The binder covers a largely helical surface of deoxyribodipyrimidine photolyase, where aliphatic and aromatic side chains are bordered by loops carrying polar and charged groups. The binder is an 84-residue helical miniprotein.

Target sequence: MRGIYWFAGPDYAESNYFGNTRALPSFYWSGDTDMNCLSTVITETIDHAYAHHIQRLMITGNFALLAGIDPKQVHQWYLEVYADAYEWVELPNVIGMSQFADGGFLGTKPYAASGNYINRMSDYCGSCRFDPKQRVGSKACPFNALYWDFLDRNRDKLSSNHRLVQPYATWSRMSDESRDETRRQAASFLAGLE

Starting binder: SHFNLNLVMAILAKLSEDDLEEAFQILYGMMDNMQDDDDGEESKKKAKKLKKRIEKFMKKHGLSEEEVDQLMAFLFIVWMIANQ

Co-folded model of the target and the binder:
Amino acid sequence: MRGIYWFAGPDYAESNYFGNTRALPSFYWSGDTDMNCLSTVITETIDHAYAHHIQRLMITGNFALLAGIDPKQVHQWYLEVYADAYEWVELPNVIGMSQFADGGFLGTKPYAASGNYINRMSDYCGSCRFDPKQRVGSKACPFNALYWDFLDRNRDKLSSNHRLVQPYATWSRMSDESRDETRRQAASFLAGLE
Amino acid sequence: SHFNLNLVMAILAKLSEDDLEEAFQILYGMMDNMQDDDDGEESKKKAKKLKKRIEKFMKKHGLSEEEVDQLMAFLFIVWMIANQ
């Protein structure tokens, strides 16, 4: 009845709501990054072929979104490490249901979190060279500045979202200097991504 | 790969439309809870309610924790493809 809304075609696979264009960093294949959460999760995903806890998937997806990675490359990475072409046959039906089950969920709240989430929900940060409680500085967790940069650069699409009222209010109450510091921190990190 | 796509597809084939909607609601609850910076009583109650919702889903469909975990991982990948 309402379980199948999907129109066959490539249009859903080429969605790019945030206009993200950055190439997928090479550490998605090597695990070679100083961000211990990503290094550990990617290495275990690729080398050990374990059934995966959803939180591990969330860490890789969270970074890709915050860093503005091209969604086609992110999707291909997930398909190569977790699935094969077989599920492509079933994918349109499940995609259709995801849109039906929570219509407008794309507009409710993007999946984006700072280093605070990773620190609370895992043990990765305890041995990481980065401090999940710092937003700027050489030891600051990159997820923190990238989180605010993500919200700042997507303000036109996200600032009217009721589920994001508190983050945007916090960002607006920061001083101009603090916001500029955060933008520079994110830009510096992104410039070094390879 | 330890991710067993045939297992996930067999689970999906048994779910009604209402059950699949419930599965996505569980996924969305998981995603919402991870972005909650508040450790207050309200956040703890939401997490507890979500855990009970998952347990009810497992019991209804005769699913182990591992089976639900693989189902949620697949649904998350679907969500990423549809919305990123």

All structures and binding outcomes here are model predictions, and experiments might show something different.

At the start, binder helices 2 and 4 make most of the contacts, notably with target Ile54, Leu57, Met58 and Tyr111. Each trial modifies the current lead, the best design so far, and is compared with it. Replaced residues always belong to the binder, and the residues they touch belong to the target.

## Trial 1

In Q35H+M72Y+F74S, the outgoing Gln35 hydrogen-bonds to the backbone of Pro110 and Ala112, Met72 rests on Ile54, and Phe74 on Val94. The set is expected to weaken binding greatly. No reliable bound arrangement emerges, possibly because polar anchoring and hydrophobic packing are disturbed together.

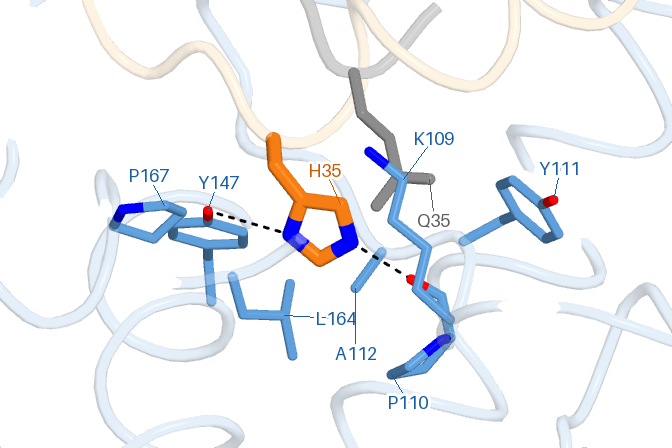
Q35H, with the old side chain gray, the new one orange, and target residues including Pro110, Tyr111 and Ala112 blue. Throughout, dashed lines are the polar contacts of just the one model drawn; the text follows the consensus of the predictions, so the two can differ.

## Trial 2

D37Q+Q70V+I81M replaces Asp37, which grazes Asn116 and Arg120, Gln70, against Ala51, and Ile81, against His75 and Leu79. Predicted verdict for this variant: a severely impaired binder. Its placement is uncertain, so contacts cannot identify the cause.

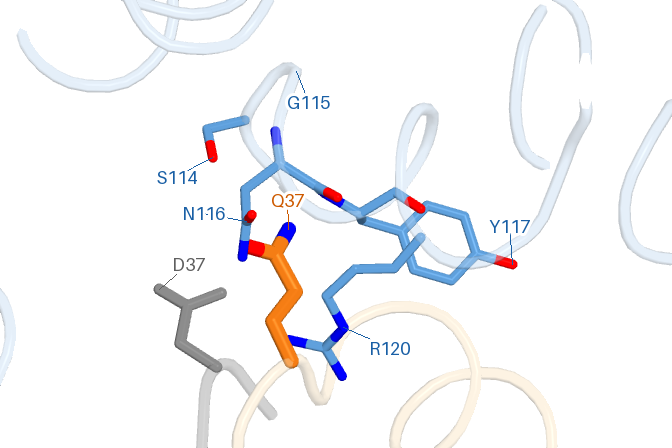
D37Q overlaid on the current lead's pose, near target Asn116 and Arg120.

## Trial 3

E21I+F24Y+F76M+I81Y spans both main helices. Glu21 brushes Ala101, Phe24 meets Ser98 and Ala101, Phe76 sits among Ile54, Leu57, Met58 and Tyr111, and Ile81 meets His75 and Leu79. A quick pass over the prediction suggests that the set hurts binding badly. The binder has no convincing position, perhaps because several packed side chains change shape at once.

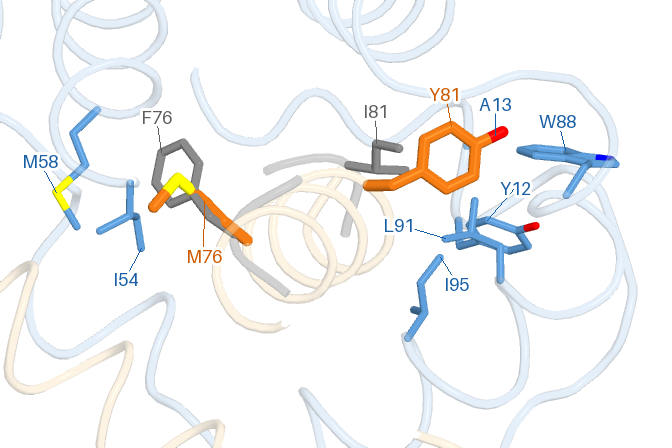
F76M and I81Y overlaid on the current lead's pose, with target Tyr12, Ile54, Met58 and Ile95.

## Trial 4

In H2M+M31L+A47R, the original His2 skims the loop from His48 to Ala51, Met31 lies on Met58 and Tyr111, and Ala47 has no steady partner. The set makes predicted binding stronger and becomes the current lead.

Met2 grazes His48, Leu31 keeps Tyr111, and Arg47 sits near the like-charged Arg120. Binder Ile77 gains target Leu57, while binder Gln35 loses its grip on Lys109 and Ala112. Better hydrophobic seating may help, but these mixed changes do not clearly explain the gain.

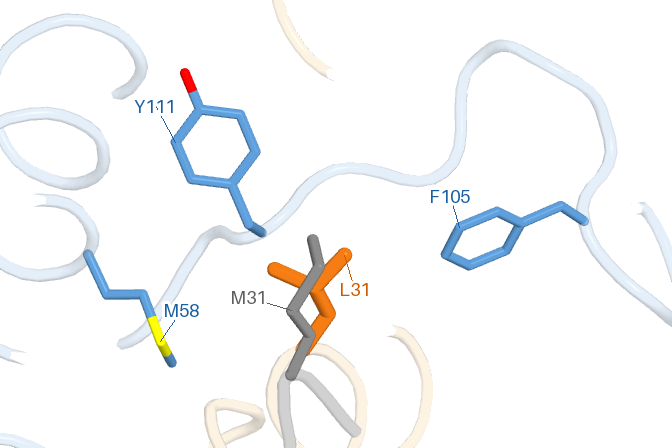
M31L beside target Met58, Phe105 and Tyr111.

## Trial 5

Y28K+L31Q+E66D+D69L replaces Tyr28, which touches Phe105 and bonds to the Ala101 backbone, Leu31 on Tyr111, and Glu66 near Ala51. Asp69 hydrogen-bonds to the backbone of His52, His53 and Ile54. With these replacements, modelled binding appears greatly diminished, and no dependable pose remains. A carboxylate suits the exposed backbone amides at the start of a helix, so losing Asp69 is one plausible cause.

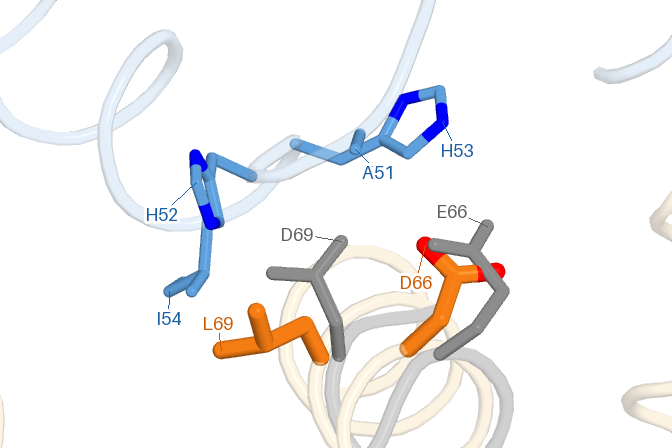
D69L and E66D overlaid on the current lead's pose, beside target Ala51 through Ile54.

## Trial 6

L20Q+F76S+I77K replaces Leu20 on Met97, Phe76 in the patch around Ile54 and Met58, and Ile77 on Leu57 and Trp88. The combination is expected to weaken binding sharply. The binder cannot be placed reliably, probably because polar side chains are poor substitutes on these nonpolar surfaces.

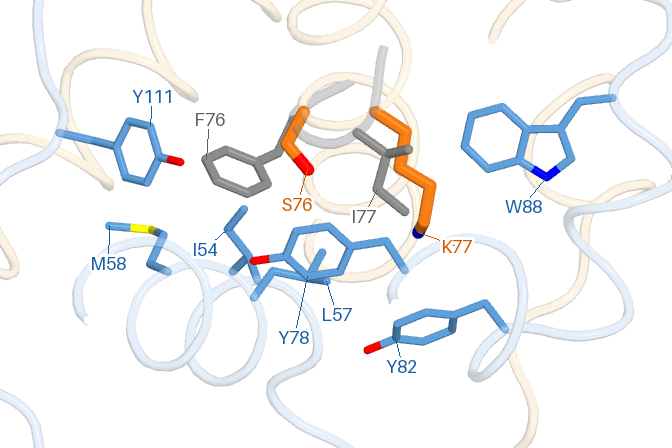
F76S and I77K overlaid on the current lead's pose, with target Ile54, Leu57, Met58 and Trp88.

## Trial 7

Before M30I+L31I+A73S, Met30 lightly touches Ile54 and Met58, Leu31 meets Tyr111, and Ala73 meets His53. The computed verdict on this entry: an impaired binder.

Ile30 contacts Ile54, Ile31 moves to Met58, and Ser73 bonds to the Ile54 backbone. The pose shifts, and binder Met34 loses Asn62 and Tyr111. The branched isoleucines may reseat helix 2 at a cost that the new contacts do not repay.

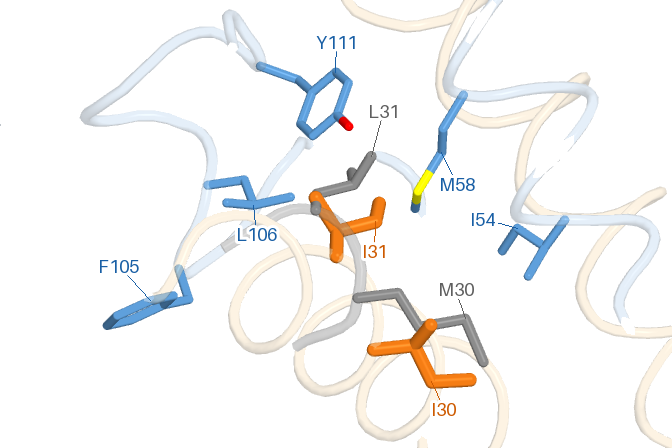
L31I and M30I with target Ile54, Met58 and Tyr111.

## Trial 8

M34S+Q35K changes Met34, nestled among Met58, Asn62, Tyr111, Ala113 and Tyr117, and Gln35, now loosely near Ala112 and Arg163. On a quick reading of the model, the pair seems to hurt binding severely. No trustworthy complex forms. Serine probably leaves the methionine's pocket unfilled, and lysine may repel target Arg163.

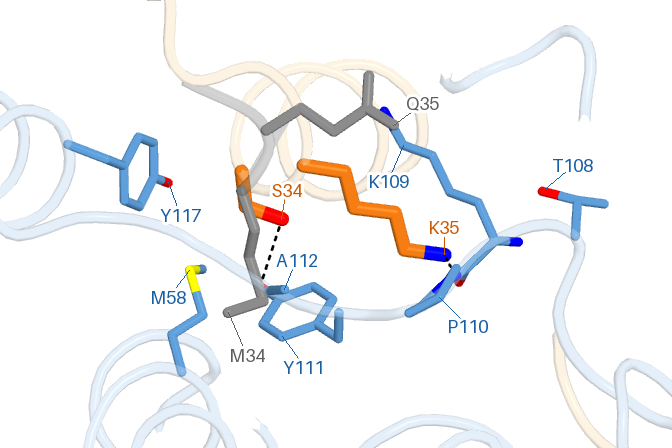
M34S and Q35K with target Met58, Tyr111, Ala112 and Tyr117.

## Trial 9

In L15V+S16A+L20V+A82Q, the original Leu15 and Ser16 lack steady target contacts, while Leu20 touches Met97 and Ala82 touches Tyr12. The set makes predicted binding much weaker and leaves the pose unresolved. Valine may reach too little of the target at position 20, or glutamine may crowd position 82.

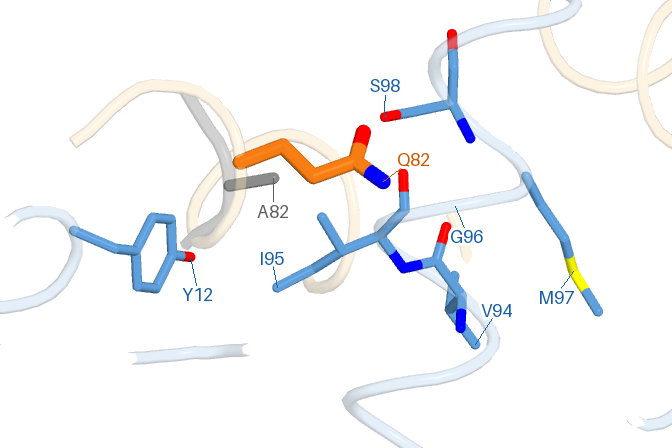
A82Q overlaid on the current lead's pose, near target Tyr12, Val94 and Ile95.

## Trial 10

M2H+Q35E+F74L+A82V alters the light contacts of Met2 with His48 and Gln35 around Ala112, along with Phe74 on Trp88 and Val94, and Ala82 on Tyr12. In their presence, computed binding appears far weaker. The binder finds no clear position. Altered packing along helix 4 could contribute, though no replacement is isolated.

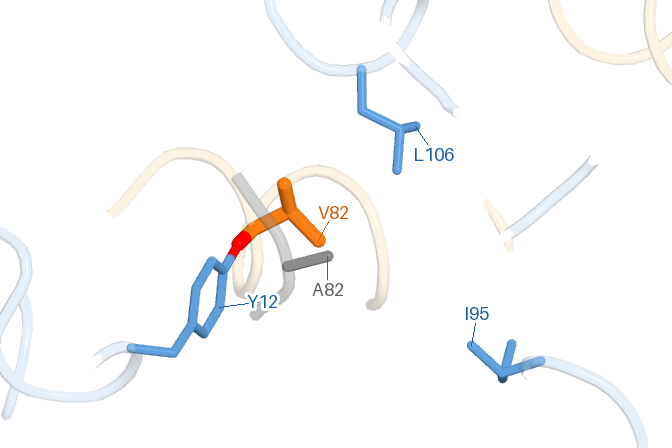
A82V with target Tyr12, Ile95 and Leu106.

## Trial 11

F24W+N33D+L75F+F76Y replaces Phe24 on Ser98 and Ala101, Asn33, whose backbone bonds to Arg120, the unengaged Leu75, and Phe76 on Ile54, Leu57, Met58 and Tyr111. The set is expected to improve binding and is carried into the current lead.

Trp24 bonds to the Ser98 backbone and lies against Asp102 and Leu106. Asp33 adds a salt bridge to Arg120, Phe75 reaches Ser98, and Tyr76 keeps the aliphatic patch while trading Tyr111 for Tyr78. Binder Gln35 also regains its bond to Ala112. The gain plausibly comes from broader aromatic coverage together with complementary charge.

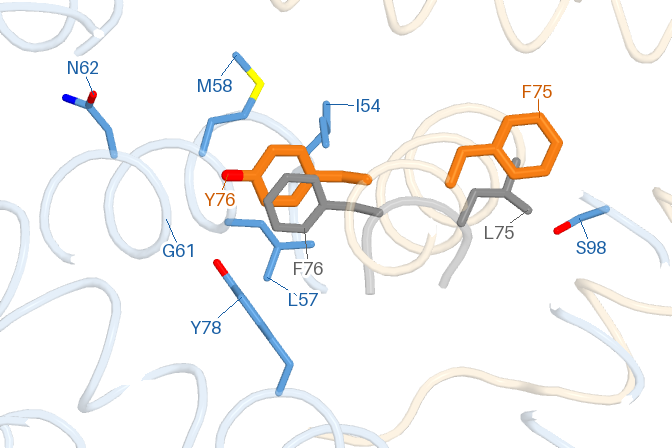
F76Y and L75F with target Ile54, Leu57, Met58, Tyr78 and Ser98.

## Trial 12

L5Y+E17K+D36N+R47D changes Leu5 on Glu87, Glu17 on Phe100, and two neighbours of target Arg120: Asp36, bonded through its backbone, and Arg47, lying alongside. Verdict from the prediction: a greatly impaired binder.

Tyr5, Lys17 and Asp47 only graze the target, Asn36 disengages, and binder Asp33 loses its salt bridge. These losses apparently outweigh any benefit of removing a positive charge beside Arg120.

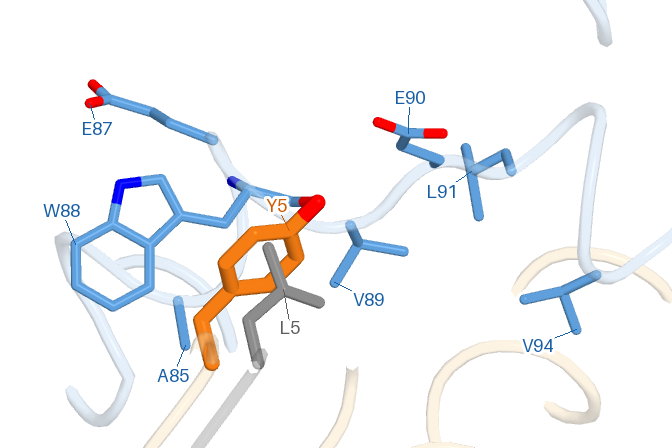
L5Y near target Glu87, Glu90 and Leu91.

## Trial 13

Before E21K+E66D, Glu21 shares a backbone-to-backbone hydrogen bond with Ala101, and Glu66 brushes Ala51. The pair makes predicted binding stronger and joins the current lead.

Lys21 only skims Ala101, Asp66 lightly touches Tyr50 and His53, and binder Glu17 loosens from Phe100. These contacts do not explain the gain, although lysine might better suit the nearby negative charge of target Asp102.

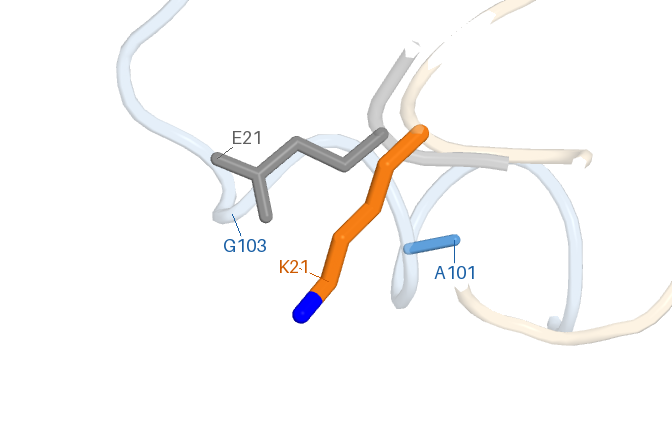
E21K near target Ala101 and Gly103.

## Trial 14

E17M+M72I replaces Glu17, in slight contact with Phe100 and Ala101, and Met72, against Ile54. With this pair present, modelled binding appears sharply diminished.

Met17 has no steady partner, and Ile72 retains Ile54. Binder Met2, Leu5 and Leu20 lose their packing against His48, Leu91 and Ala101 respectively, suggesting a loosening that spreads beyond the replaced sites.

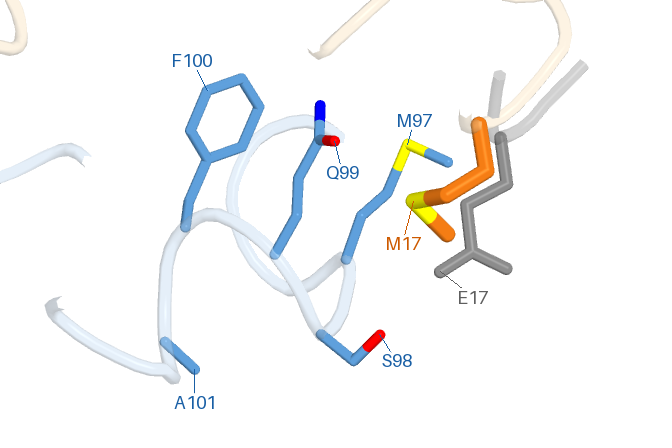
E17M near target Phe100 and Ala101.

## Trial 15

F3Y+Q35M+I81V changes Phe3 on Tyr82, Gln35, which touches Tyr111 and bonds to the Ala112 backbone, and Ile81 on Phe7 and His75. Quick pass on the computed result: the set seems to hurt binding greatly.

Tyr3 keeps Tyr82, Met35 meets Tyr111, Arg163 and Leu164 without the hydrogen bond, and Val81 keeps only His75. Binder Leu5 and Met30 also lose packing. The added nonpolar contact at position 35 apparently cannot offset these losses.

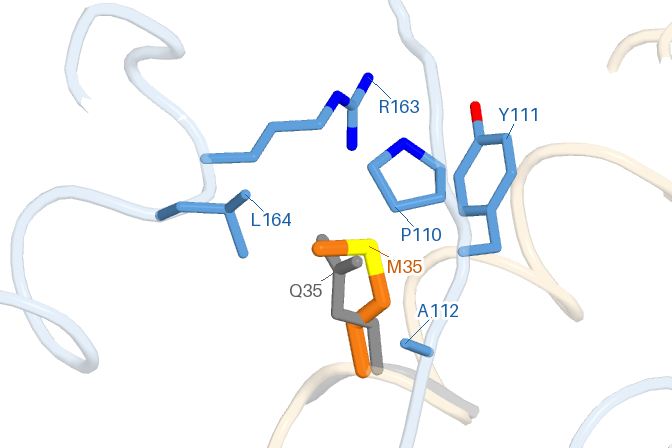
Q35M with target Tyr111, Ala112, Arg163 and Leu164.

## Trial 16

In Q25W+Y28L+D37L+Y76F, the outgoing Gln25 has no steady contact, Tyr28 bonds to the Leu106 backbone, Asp37 bonds to Asn116, and Tyr76 covers Ile54, Leu57, Met58 and Tyr78. The set is expected to weaken binding severely. No credible pose results, perhaps because neither leucine side chain can form hydrogen bonds.

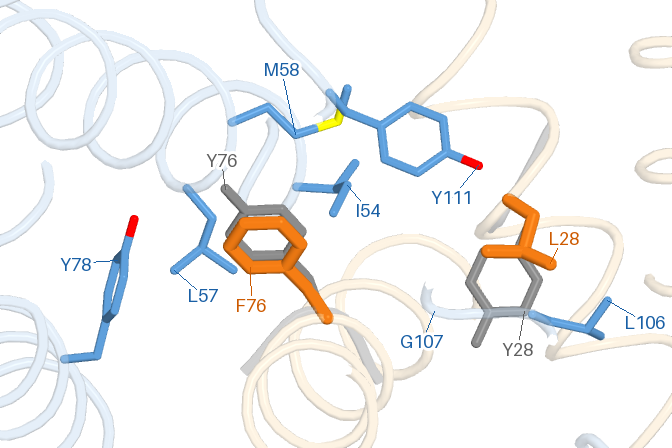
Y76F and Y28L overlaid on the current lead's pose, with target Ile54, Met58, Tyr78 and Leu106.

## Trial 17

Q25Y+Q35Y replaces the unengaged Gln25 and also Gln35, which holds Tyr111 and the Ala112 backbone. This entry's predicted verdict: a strongly impaired binder.

Tyr25 finds no partner, and Tyr35 keeps Tyr111 but lacks the hydrogen bond. The binder shifts, breaking the bonds from its Trp24 to Ser98 and its Asp69 to Ile54. A ring at position 35 may be too bulky for the original seating.

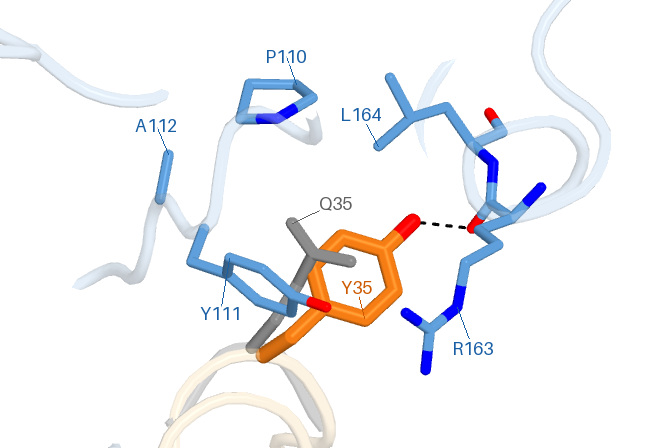
Q35Y with target Pro110, Tyr111 and Ala112.

## Trial 18

F3D+E17V+D37P changes Phe3 on Tyr82, Glu17 near Phe100 and Ala101, and Asp37, bonded to Asn116. The set makes predicted binding weaker.

Asp3 leaves the target, Val17 grazes Ala101, and Pro37 bonds to Asn116 through its backbone. Binder Met2 and Leu5 lose packing too, so removing the aromatic ring may loosen the binder's N-terminal end.

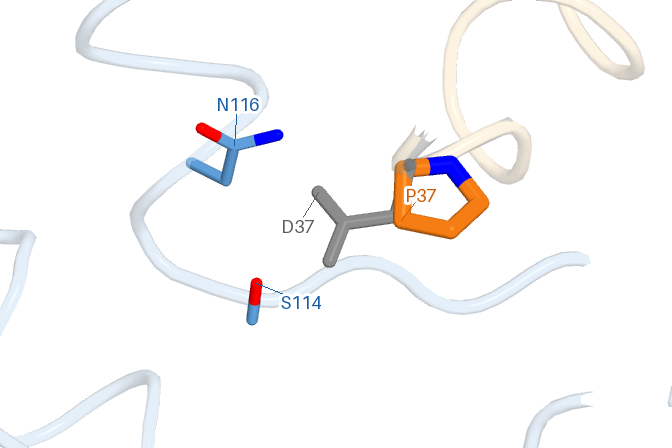
D37P beside target Ser114 and Asn116.

## The resulting design

The best design comes from trial 13 and is predicted to bind far better than the start. It carries H2M+E21K+F24W+M31L+N33D+A47R+E66D+L75F+F76Y, accumulated in trials 4, 11 and 13.

Final binder: SMFNLNLVMAILAKLSEDDLKEAWQILYGMLDDMQDDDDGEESKKKRKKLKKRIEKFMKKHGLSEDEVDQLMAFFYIVWMIANQ

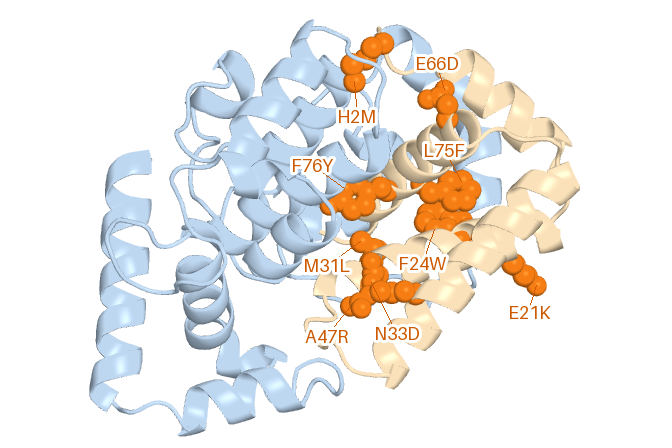
The whole final complex, with the target pale blue, the binder pale orange, and side chains that differ from the start as orange spheres.

Because replacements always come in groups, preferences at single positions are inferences. The predictions favor a hydrophobic centre, with binder Met30, Met34, Met72, Tyr76 and Ile77 covering target Ile54, Leu57 and Met58, and binder Leu31 and Trp79 against target Tyr111. Around it, they favor large aromatics at binder positions 24 and 75 beside target Ser98, isoleucine at 81 against target His75, and nonpolar side chains at 2, 3 and 5.

The favored polar groups have specific partners. Binder Asp69 meets the backbone of target His53 and Ile54, Gln35 that of Ala112, and Tyr28 that of Leu106, while binder Asp33 pairs with target Arg120 and Asp37 with Asn116.

The predictions disfavor sets that put small polar or charged residues at binder positions 34, 74, 76 or 77, or that trade hydrogen-bonding side chains for nonpolar ones. They particularly favor keeping Gln35 and Ile81, since every tested set that replaces either is predicted to bind far worse.